Questions and answers on a nanobody against a RusA family endodeoxyribonuclease

The target is a RusA family crossover junction endodeoxyribonuclease from the Terrabacteria group, an enzyme family that cuts branched DNA junctions.

Target sequence: MTGSRQAEAPPLVLSFELPLPPGVNHQYVTIGRRRVLSKPAQAFKRDVVKLIERSRGNGSLPPSSVARMGASLLGVYLTFFFETPRRRDLDGGLKIALDSLASALDFDDRNVVDLHLTKRIDPLRPRLEVQIETIHDWQFDRSYVYLGHDAGPSPEPDRATESGTDQEFTAQS

The binder is a nanobody, a single antibody domain that usually grips with three loops, CDR1, CDR2 and CDR3. Residues are numbered sequentially along each chain, not by an antibody scheme.

Starting nanobody: QVQLVESGGGLVQAEGSLRLSCLVSGDLFSLAIMGWYRQAPGKQREFVARINPAGRTYYADSVRGRFTISKDNSKKTLYLQMGSLQPEDTAVYYCRLDYLNEYWGQGTQVTVSS

This is the structural model for those sequences.
């Protein structure tokens, strides 16, 4: 295909201010034998959805921007402004914040290729400030050659399943 | 109160070099995505280069290899080192800062003579 290259679209940058997510110890509660989201965690997820829906409704987040987000590799930059310097781990709210943003903005968190967390302190106005950018010219560190899809014979002679399981990137941490 | 002030523009001969600076007031410098855009007469403003808070850089294809974006957090200054300048690089160059809102400088003129 010899179609002419179009000028690249400008990088898309989206920014939001969110409340702080609950700390790790306050994100889940046990009911019976199941762990479910706590009320503070549910409220945080609702707050994220409401803010994003407001931005869509007032035109500051056009549908084309949402579509570009879903089709792009992403950089995500989170600045947590905590009330005190010593009480919260920086990454304690990461998972719920990222999951909530991905759900509300309809992007795949596996497309996040650059993720930065910054801790700041603001006793008067604790909050989470979010920036998300589209990444247009990502290059793999080892000159990876992508073949389109995994169509070749799999070297896994005894794979039980290939679909939808959650074992992919939760090896050990 | 974020203010961006560009400097370093001017007239230069083809194949010459210039270094643009953008001094940023306020506390957002180290947290922001920053970049350079340019607008030639009669054309739309176009992306030139971007640097994120981690220091990762991105360039438009038309300037890759000739221009280098960098920043100095201690001086709150963003730079664009422009080399191998050509007449088509003639434009007003704008500094941009993205943090919750987008902020723009007033621009600095770069003119490349043949």
């Amino acid at each position: 295909m010899t179609g002419s290259r179009q000028a690249e679209a400008p990088p898309l940058v989206l920014s939001f201010e969110l409340p702080l997510p609950p700390g790790v110890n306050h994100q889940y509660v046990t009911i019976g034998r199941r762990r479910v989201l706590s009320k503070p965690a549910q409220a945080f997820k609702r707050d994220v959805v409401k803010l994003i829906e407001r931005s869509r409704g007032n035109g500051s987040l056009p549908p084309s921007s949402v579509a570009r987000m879903g089709a792009s590799l992403l950089g995500v930059y989170l600045t947590f402004f905590f009330e005190t310097p010593r009480r919260r781990d920086l990454d304690g709210g990461l998972k719920i914040a990222l999951d909530s943003l991905a759900s509300a903005l309809d992007f795949d968190d596996r497309n996040v290729v650059d993720l930065h967390l910054t801790k700041r302190i603001d006793p008067l106005r604790p909050r989470l400030e979010v920036q998300i950018e589209t990444i247009h010219d990502w290059q793999f560190d080892r000159s990876y050659v992508y073949l389109g899809h995994d169509a070749g014979p799999s070297p896994e002679p005894d794979r039980a399943t290939e679909s939808g399981t959650d074992q992919e990137f939760t090896a050990q941490s | 109160q974020v203010q961006l002030v560009e400097s370093g523009g001017g007239l230069v001969q083809a194949e010459g070099s210039l270094r643009l600076s953008c001094l940023v007031s306020g506390d957002l410098f180290s947290l922001a995505i920053m970049g350079w855009y340019r607008q030639a007469p009669g054309k739309q403003r176009e992306f030139v280069a971007r640097i994120n808070p981690a220091g990762r850089t991105y360039y438009a294809d038309s300037v890759r290899g000739r221009f280098t974006i960098s920043k100095d957090n201690s001086k709150k200054t963003l730079y664009l080192q422009m080399g191998s300048l050509q007449p088509e690089d003639t434009a007003v160059y704008y500094c941009r800062l993205d943090y919750l809102n987008e902020y723009w400088g007033q621009g600095t003129q770069v003119t490349v003579s043949s």

The structures here are computed, and the effect of each mutation is inferred from how a structure prediction model scores the interface; nothing is measured. The starting design has no pose the model trusts, so its contacts cannot be read. It is the first reference, and each mutant is compared with the reference of its moment.

1. Q: Two neighbors in CDR3 change together, Tyr99Asp and Leu100Ser, replacing an aromatic and an aliphatic side chain with small polar ones. The reference offers no trusted contacts for either. What happens?
A: Predicted affinity decreases, and the reference stays. The mutant has no reliable pose either, so the contacts cannot explain the drop. One possibility is that the loop loses nonpolar surface it could bury.

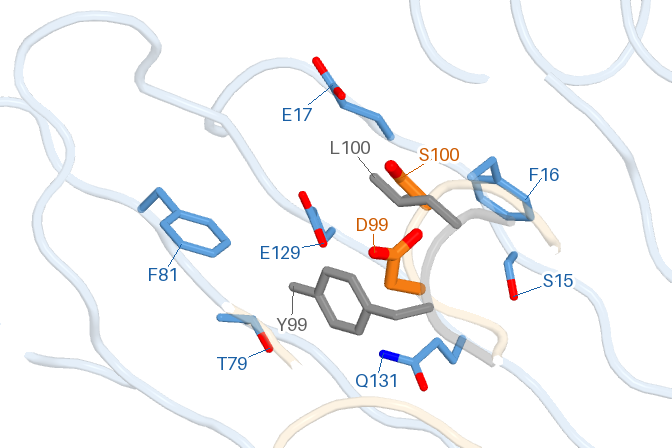
Close-up of Tyr99Asp and Leu100Ser, with the old side chains in gray, the new ones in orange and target residues, including Phe16, Glu129 and Gln131, in blue. Here and below, any dashes link polar atoms that lie close in one sampled model; the text follows the consensus of the predictions, so the two can differ.

2. Q: Now Tyr58Ser in CDR2 joins Tyr99Ile and Leu100Phe in CDR3. The old contacts are still unknown. Does a greasier CDR3 tip help?
A: This mutant is predicted to bind more weakly, so the reference is kept. Again no dependable pose appears, and three mutations at once leave the cause open. Nonpolar character in CDR3 is evidently not enough in this combination.

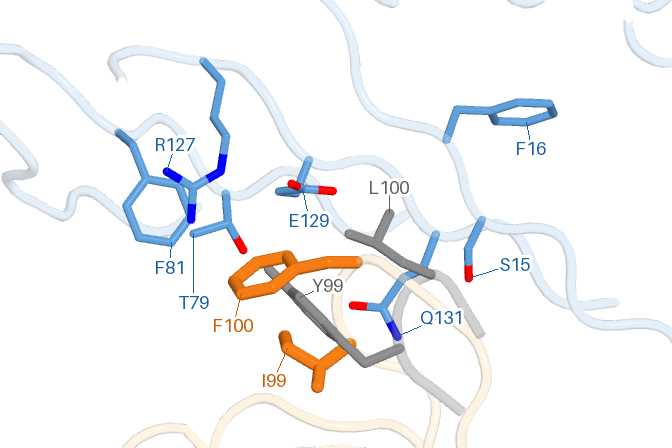
Close-up of Leu100Phe and Tyr99Ile, with target residues including Phe16, Glu129 and Gln131.

3. Q: Ser30Asp puts a negative charge in CDR1, while Leu100Phe puts an aromatic ring in CDR3 and leaves Tyr99 alone. Neither old residue has a readable contact. What does the pair do?
A: Predicted binding is greatly improved, and both mutations enter the reference. A confident pose now emerges. Phe100 packs against the target's Ser15, Phe16, Glu17 and Glu129, and its backbone hydrogen-bonds to Ser15; Asp30 sits at the edge of Arg120. The ring probably suits the nonpolar face of Phe16, but the pair shares the credit.

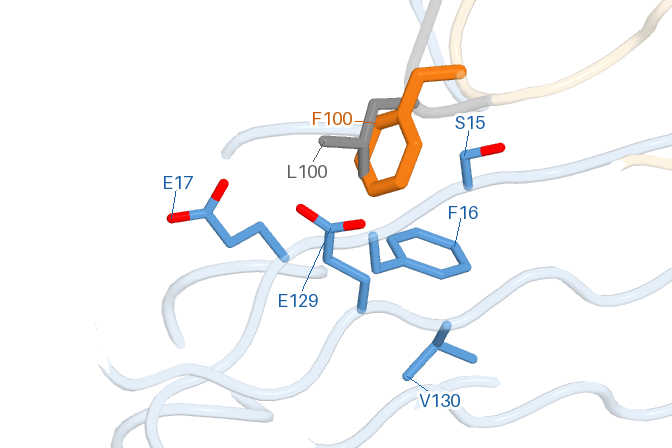
Close-up of Leu100Phe, with target residues including Ser15, Phe16 and Glu129.

4. Q: Asp98Glu, in CDR3, keeps the charge and lengthens the side chain. Asp98 makes only marginal contact with the target's Val13 and Gln131. Does the extra length matter?
A: It is expected to help, and Glu98 joins the reference. The new side chain packs against Val13, and Ala54 now packs against Asp114, though Phe100 gives up Glu17. The likely reason is reach, since the charge is unchanged.

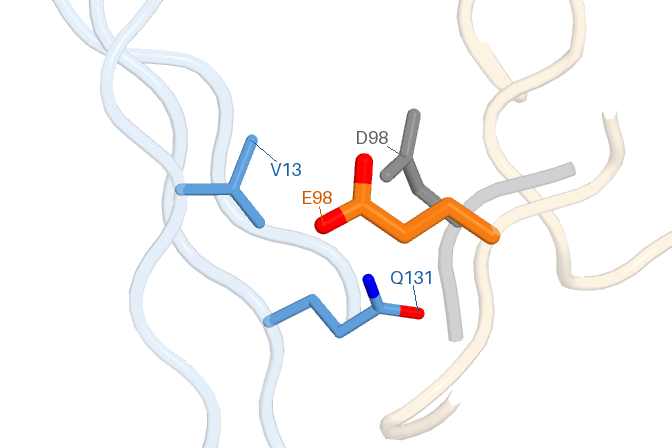
Close-up of Asp98Glu, with target residues Val13 and Gln131.

5. Q: Three mutations arrive together: Ile33Trp in CDR1, and Pro53Ala and Tyr58Asp in CDR2. Ile33 packs against the target's Val13, Tyr77 and Glu133, Pro53 against Tyr77 and His116, and Tyr58 against Asp137. Can the interface absorb them?
A: Predicted affinity decreases sharply, and the reference is unchanged. The trusted pose disappears, leaving no new contacts to read. A bulkier residue 33 may not fit, and Asp58 would bring negative charge near Asp137, but the mutant cannot separate these effects.

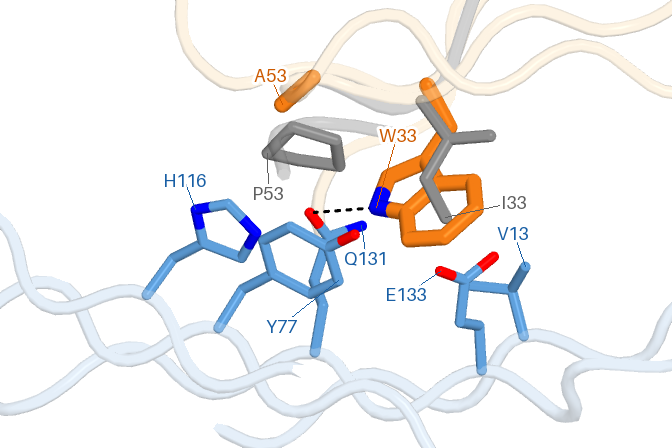
Close-up of Ile33Trp and Pro53Ala, with target residues including Val13, Tyr77 and His116.

6. Q: Asp27Tyr in CDR1 is combined with Arg50Tyr and Arg56Ser in CDR2. Asp27 holds Arg120 through its backbone. Arg50 packs against Pro11 and forms a salt bridge with Glu133; Arg56 forms one with Asp114 and packs against Ile135 and Trp138. What follows?
A: The mutant is predicted to bind far more weakly, and none of its mutations is kept. The pose shifts. Tyr50 hydrogen-bonds to Glu133 and packs against Pro10 and Pro11, but Ser56 has no steady contact and Tyr27 only grazes Arg120. Losing two positive charges opposite target acids is a plausible cause.

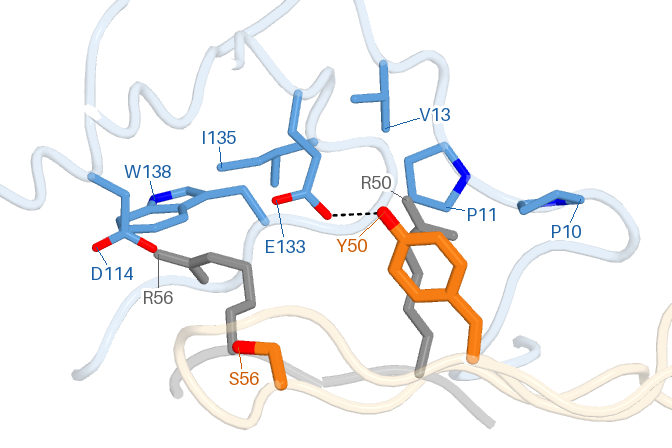
Close-up of Arg50Tyr and Arg56Ser, with target residues including Pro11, Asp114 and Glu133.

7. Q: Asn52Ser, in CDR2, stands alone. Asn52 hydrogen-bonds to the target's Tyr77, Asp114 and Glu133 and packs against Tyr77. Can a shorter polar residue replace it?
A: Here the mutation is expected to hurt, and Asn52 remains. Ser52 keeps only the hydrogen bond to Tyr77, and Ile33 loses its packing on Tyr77 and Glu133. The smaller side chain probably reaches fewer partners.

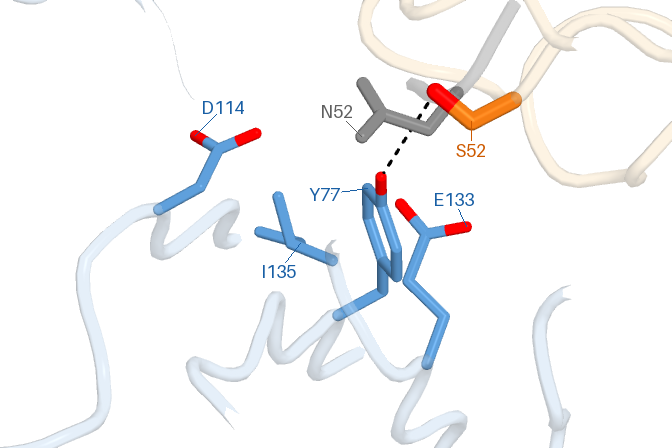
Close-up of Asn52Ser, with target residues including Tyr77, Asp114 and Glu133.

8. Q: Ile33Arg in CDR1 comes with Glu98Gln in CDR3. Ile33 packs against Val13, Tyr77 and Glu133; Glu98 packs against Val13. Would a positive charge near Glu133 pay off?
A: Predicted binding is much reduced, so the reference stands. Arg33 does form a salt bridge with Glu133, and Gln98 hydrogen-bonds to Gln131 and packs against Glu168, but the pose shifts and Arg50 no longer packs on Pro11. The new charge pair seemingly fails to repay the disruption.

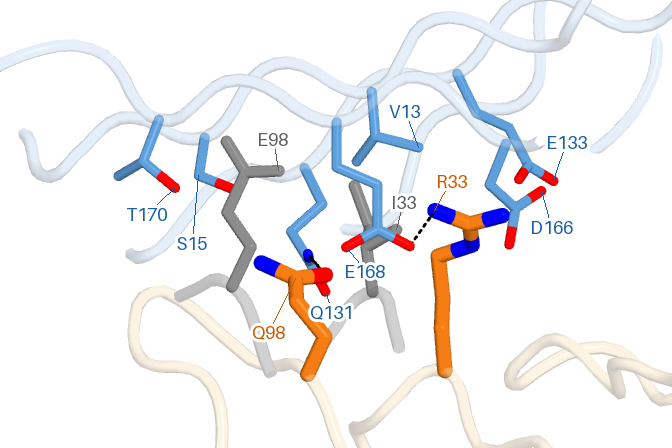
Close-up of Ile33Arg and Glu98Gln, with target residues including Val13, Glu133 and Glu168.

9. Q: Leu31Ile in CDR1, Tyr58Ser in CDR2 and Glu102Ser in CDR3 are made together. Leu31 packs against the target's Thr79, Thr118 and Arg120, Tyr58 packs against Asp137, and Glu102 has no steady contact. How does the mutant fare?
A: Predicted affinity increases, and all three mutations are carried forward. Yet Ile31 keeps only Thr118 and Arg120, Ser58 still packs against Asp137, and Ser102 touches nothing steadily. These contacts do not explain the gain, and no single mutation can claim it.

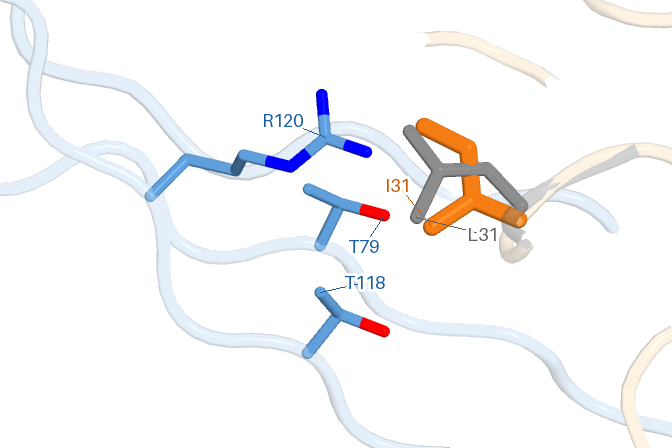
Close-up of Leu31Ile, with target residues Thr79, Thr118 and Arg120.

10. Q: Ala32Thr adds a little bulk and a hydroxyl group in CDR1, at a residue with no steady target contact. Is such a quiet position free to change?
A: No: the mutation is expected to hurt badly, and Ala32 is retained. Thr32 packs against Gln131, but the pose shifts and Asp27 loses both its backbone hydrogen bond and its salt bridge to Arg120. The added size may disturb how the loop sits.

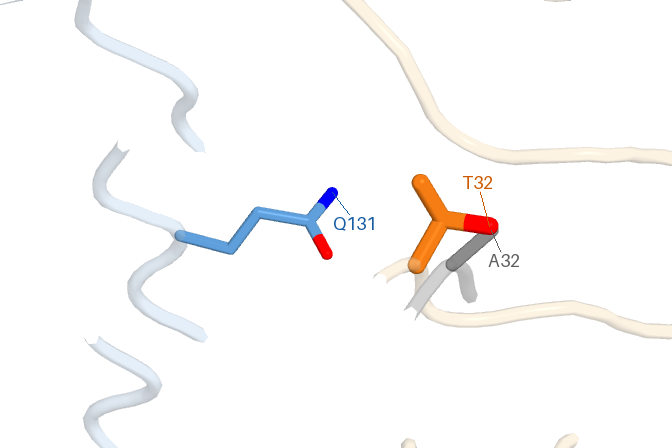
Close-up of Ala32Thr, with target residue Gln131.

11. Q: Arg50Tyr in CDR2 joins Glu98Ile and Phe100Tyr in CDR3. Arg50 packs against Pro11 and pairs with Glu133, Glu98 packs against Val13, and Phe100 packs against Ser15, Phe16 and Glu129 with a backbone hydrogen bond to Gln131. What becomes of the grip?
A: The mutant is predicted to bind far more weakly, and the reference does not move. Tyr50 still hydrogen-bonds to Glu133, Ile98 still packs against Val13, and Tyr100 still packs against Ser15 and Phe16. The pose shifts, however, and Asp30 loses its salt bridge with Arg120. Losing the charge at residue 50 may contribute.

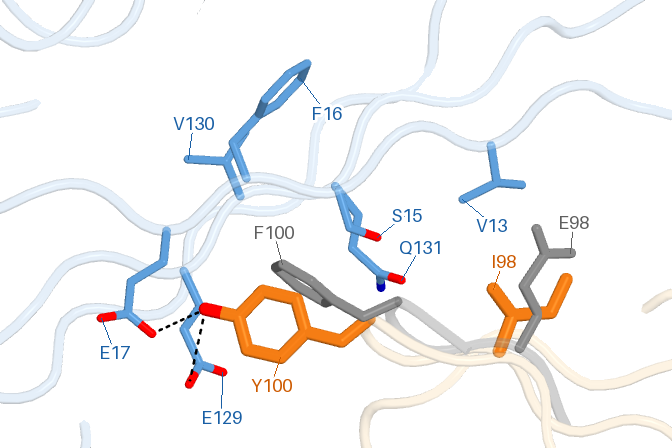
Close-up of Phe100Tyr and Glu98Ile, with target residues including Val13, Phe16 and Gln131.

12. Q: Asn52Ser returns on the newer reference, beside Asn101Ser in CDR3. Asn52 hydrogen-bonds to Tyr77, Asp114 and Glu133 and packs against Tyr77; Asn101 has no steady contact. Is the result different in this setting?
A: Predicted binding is essentially unchanged, and neither mutation is adopted. Ser52 keeps its packing on Tyr77 and its hydrogen bond to Asp114. Arg56 gains a salt bridge with Glu133, which may offset what the shorter side chain gives up.

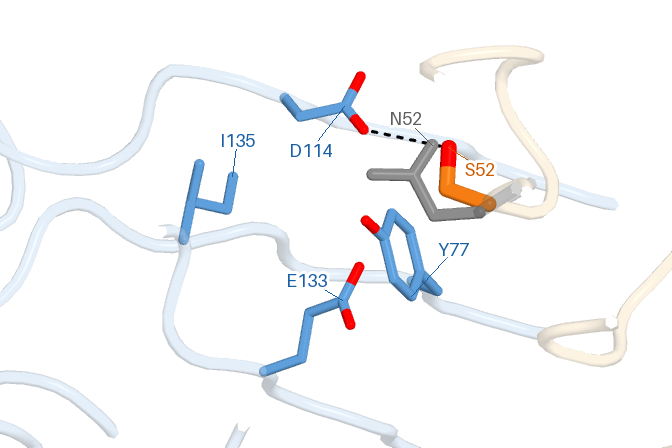
Close-up of Asn52Ser, with target residues including Tyr77, Asp114 and Glu133.

13. Q: Ile31Leu in CDR1 is paired with Tyr99Arg in CDR3. Ile31 packs against Thr118 and Arg120; Tyr99 hydrogen-bonds to Thr79 and Glu129 and packs against Glu129 and Gln131. Does a positive charge beside Glu129 help?
A: Predicted affinity falls steeply, and both mutations are dropped. Arg99 gains a salt bridge with Glu129 and a hydrogen bond to Gln131, while Leu31 packs against Thr79 and Arg120. But the pose shifts and Asp27 releases Arg120. One favorable charge pair seemingly cannot cover those losses.

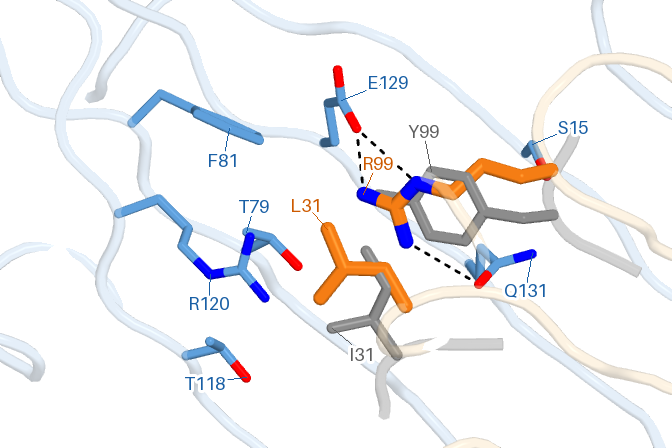
Close-up of Tyr99Arg and Ile31Leu, with target residues including Thr79, Arg120 and Glu129.

14. Q: Asn52Ser is now tried alone on this same reference, where Asn52 hydrogen-bonds to Tyr77, Asp114 and Glu133 and packs against Tyr77. What does it do unaccompanied?
A: Predicted binding stays about level, and the reference keeps Asn52. Ser52 packs against Tyr77 and hydrogen-bonds to Asp114, while Ala54 loses its packing on Asp114. The same mutation hurts on the earlier reference, so its effect appears to depend on the surrounding residues.

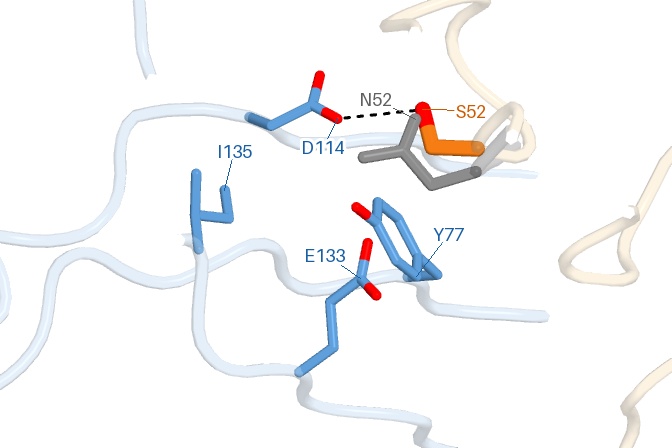
Close-up of Asn52Ser, with target residues including Tyr77, Asp114 and Glu133.

15. Q: Leu28Lys in CDR1 joins Asn52Ser and Ala54Ser in CDR2. Leu28 has no steady contact, Asn52 makes the contacts just described, and Ala54 packs against Asp114. Do the three work together?
A: This mutant is predicted to bind more tightly, and all three mutations enter the reference. The pose shifts. Ser54 hydrogen-bonds to Asp114 and packs against His116, Ser52 packs against Tyr77, and Arg56 gains a salt bridge with Glu133; Lys28 remains without steady contact. A small polar residue plausibly suits Asp114, but the gain belongs to the set.

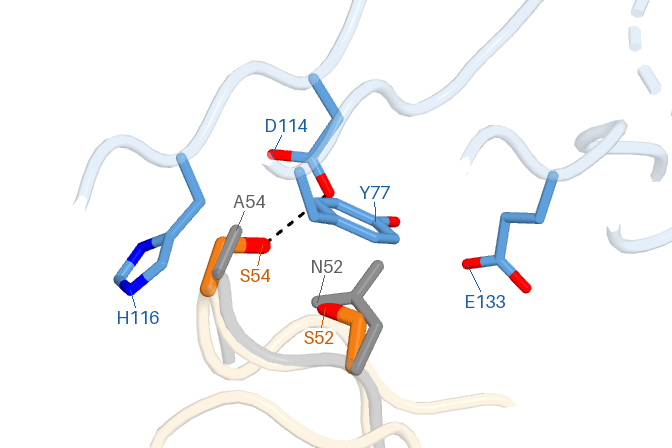
Close-up of Asn52Ser and Ala54Ser, the old binder laid onto the new pose, with target residues including Asp114, His116 and Glu133.

16. Q: Ile31Phe places an aromatic ring in CDR1, where Ile31 packs against Thr79, Thr118 and Arg120. Is a larger nonpolar residue better here?
A: It is expected to hurt severely, and Ile31 stays. Phe31 still packs against Thr79 and Arg120 but loses Thr118, and Asp30 loses its salt bridge with Arg120. The ring is probably too bulky for this spot.

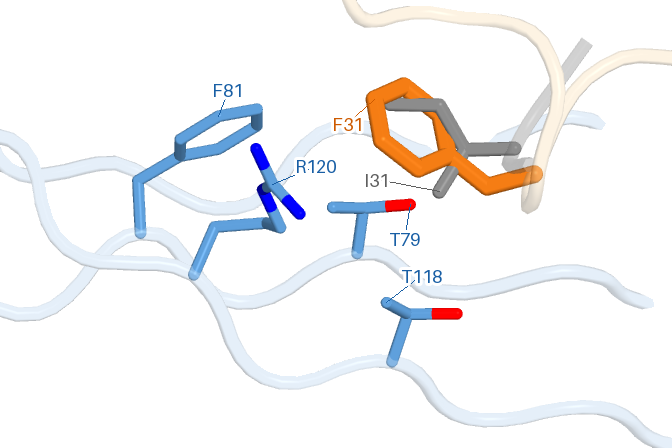
Close-up of Ile31Phe, with target residues including Thr79, Thr118 and Arg120.

17. Q: Ser54Tyr swaps a small CDR2 residue for a large aromatic one. Ser54 hydrogen-bonds to Asp114 and packs against His116. Can a bigger side chain gain more?
A: Predicted binding is greatly reduced, and Ser54 is kept. Tyr54 does pack against Tyr77 and His116 and hydrogen-bonds to Thr118, but Ile31 loses Thr79 and Thr118, and Ser52 loses Tyr77. The bulk likely costs the neighbors more than it earns.

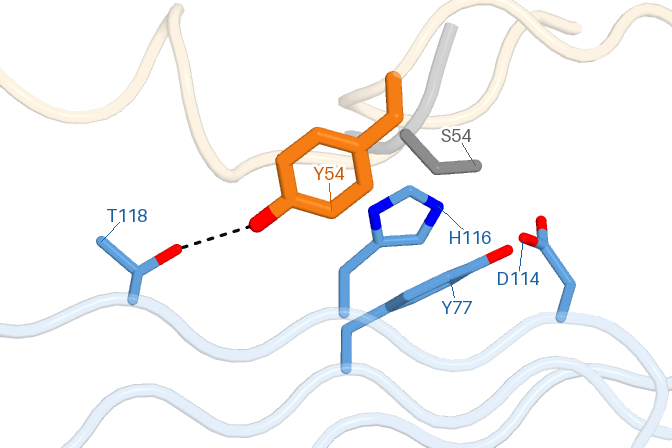
Close-up of Ser54Tyr, with target residues including Asp114, His116 and Thr118.

The best design overall is the mutant of question 15, predicted to bind far more tightly than the starting nanobody.

Final nanobody: QVQLVESGGGLVQAEGSLRLSCLVSGDKFDIAIMGWYRQAPGKQREFVARISPSGRTSYADSVRGRFTISKDNSKKTLYLQMGSLQPEDTAVYYCRLEYFNSYWGQGTQVTVSS

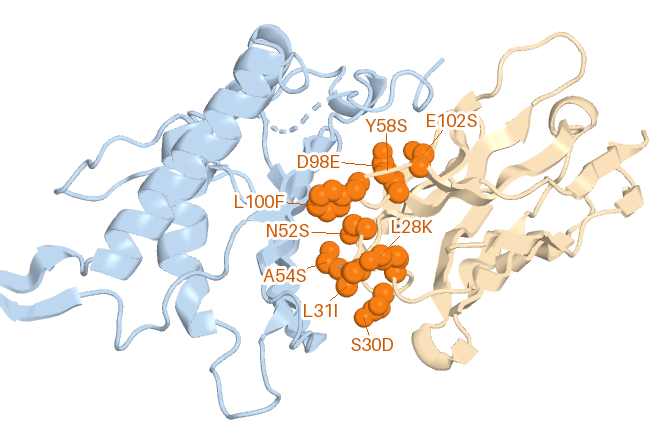
The whole final complex, with the target in pale blue, the binder in pale orange and the side chains that differ from the start as orange spheres.

What does this target want from a binder? The predictions favor a mixed surface. In CDR3, Phe100 covers the target's Ser15, Phe16 and Glu129, Tyr99 meets Glu129 and Gln131, and Glu98 reaches Val13. Glutamate beats aspartate at residue 98 in a direct comparison; replacements at 99 appear only in losing combinations, so their individual cost is uncertain. In CDR2, arginines at 50 and 56 answer the acids Glu133 and Asp114, and mutants lacking Arg50 do poorly, though always with other changes. Residue 54 favors something small, with serine in the best design and tyrosine harmful on its own. Residue 52 accepts asparagine or serine, depending on context. In CDR1, Asp27 and Asp30 face Arg120, Ile33 fills a nonpolar spot by Val13 and Tyr77, and Ile31 needs a compact aliphatic side chain, since phenylalanine alone hurts. Ala32 is best left small. The broad caution is to avoid bulk at 31, 32 and 54, and not to trust a new salt bridge or hydrogen bond by itself: several mutants gain one and are still predicted to bind more weakly because the rest of the interface moves.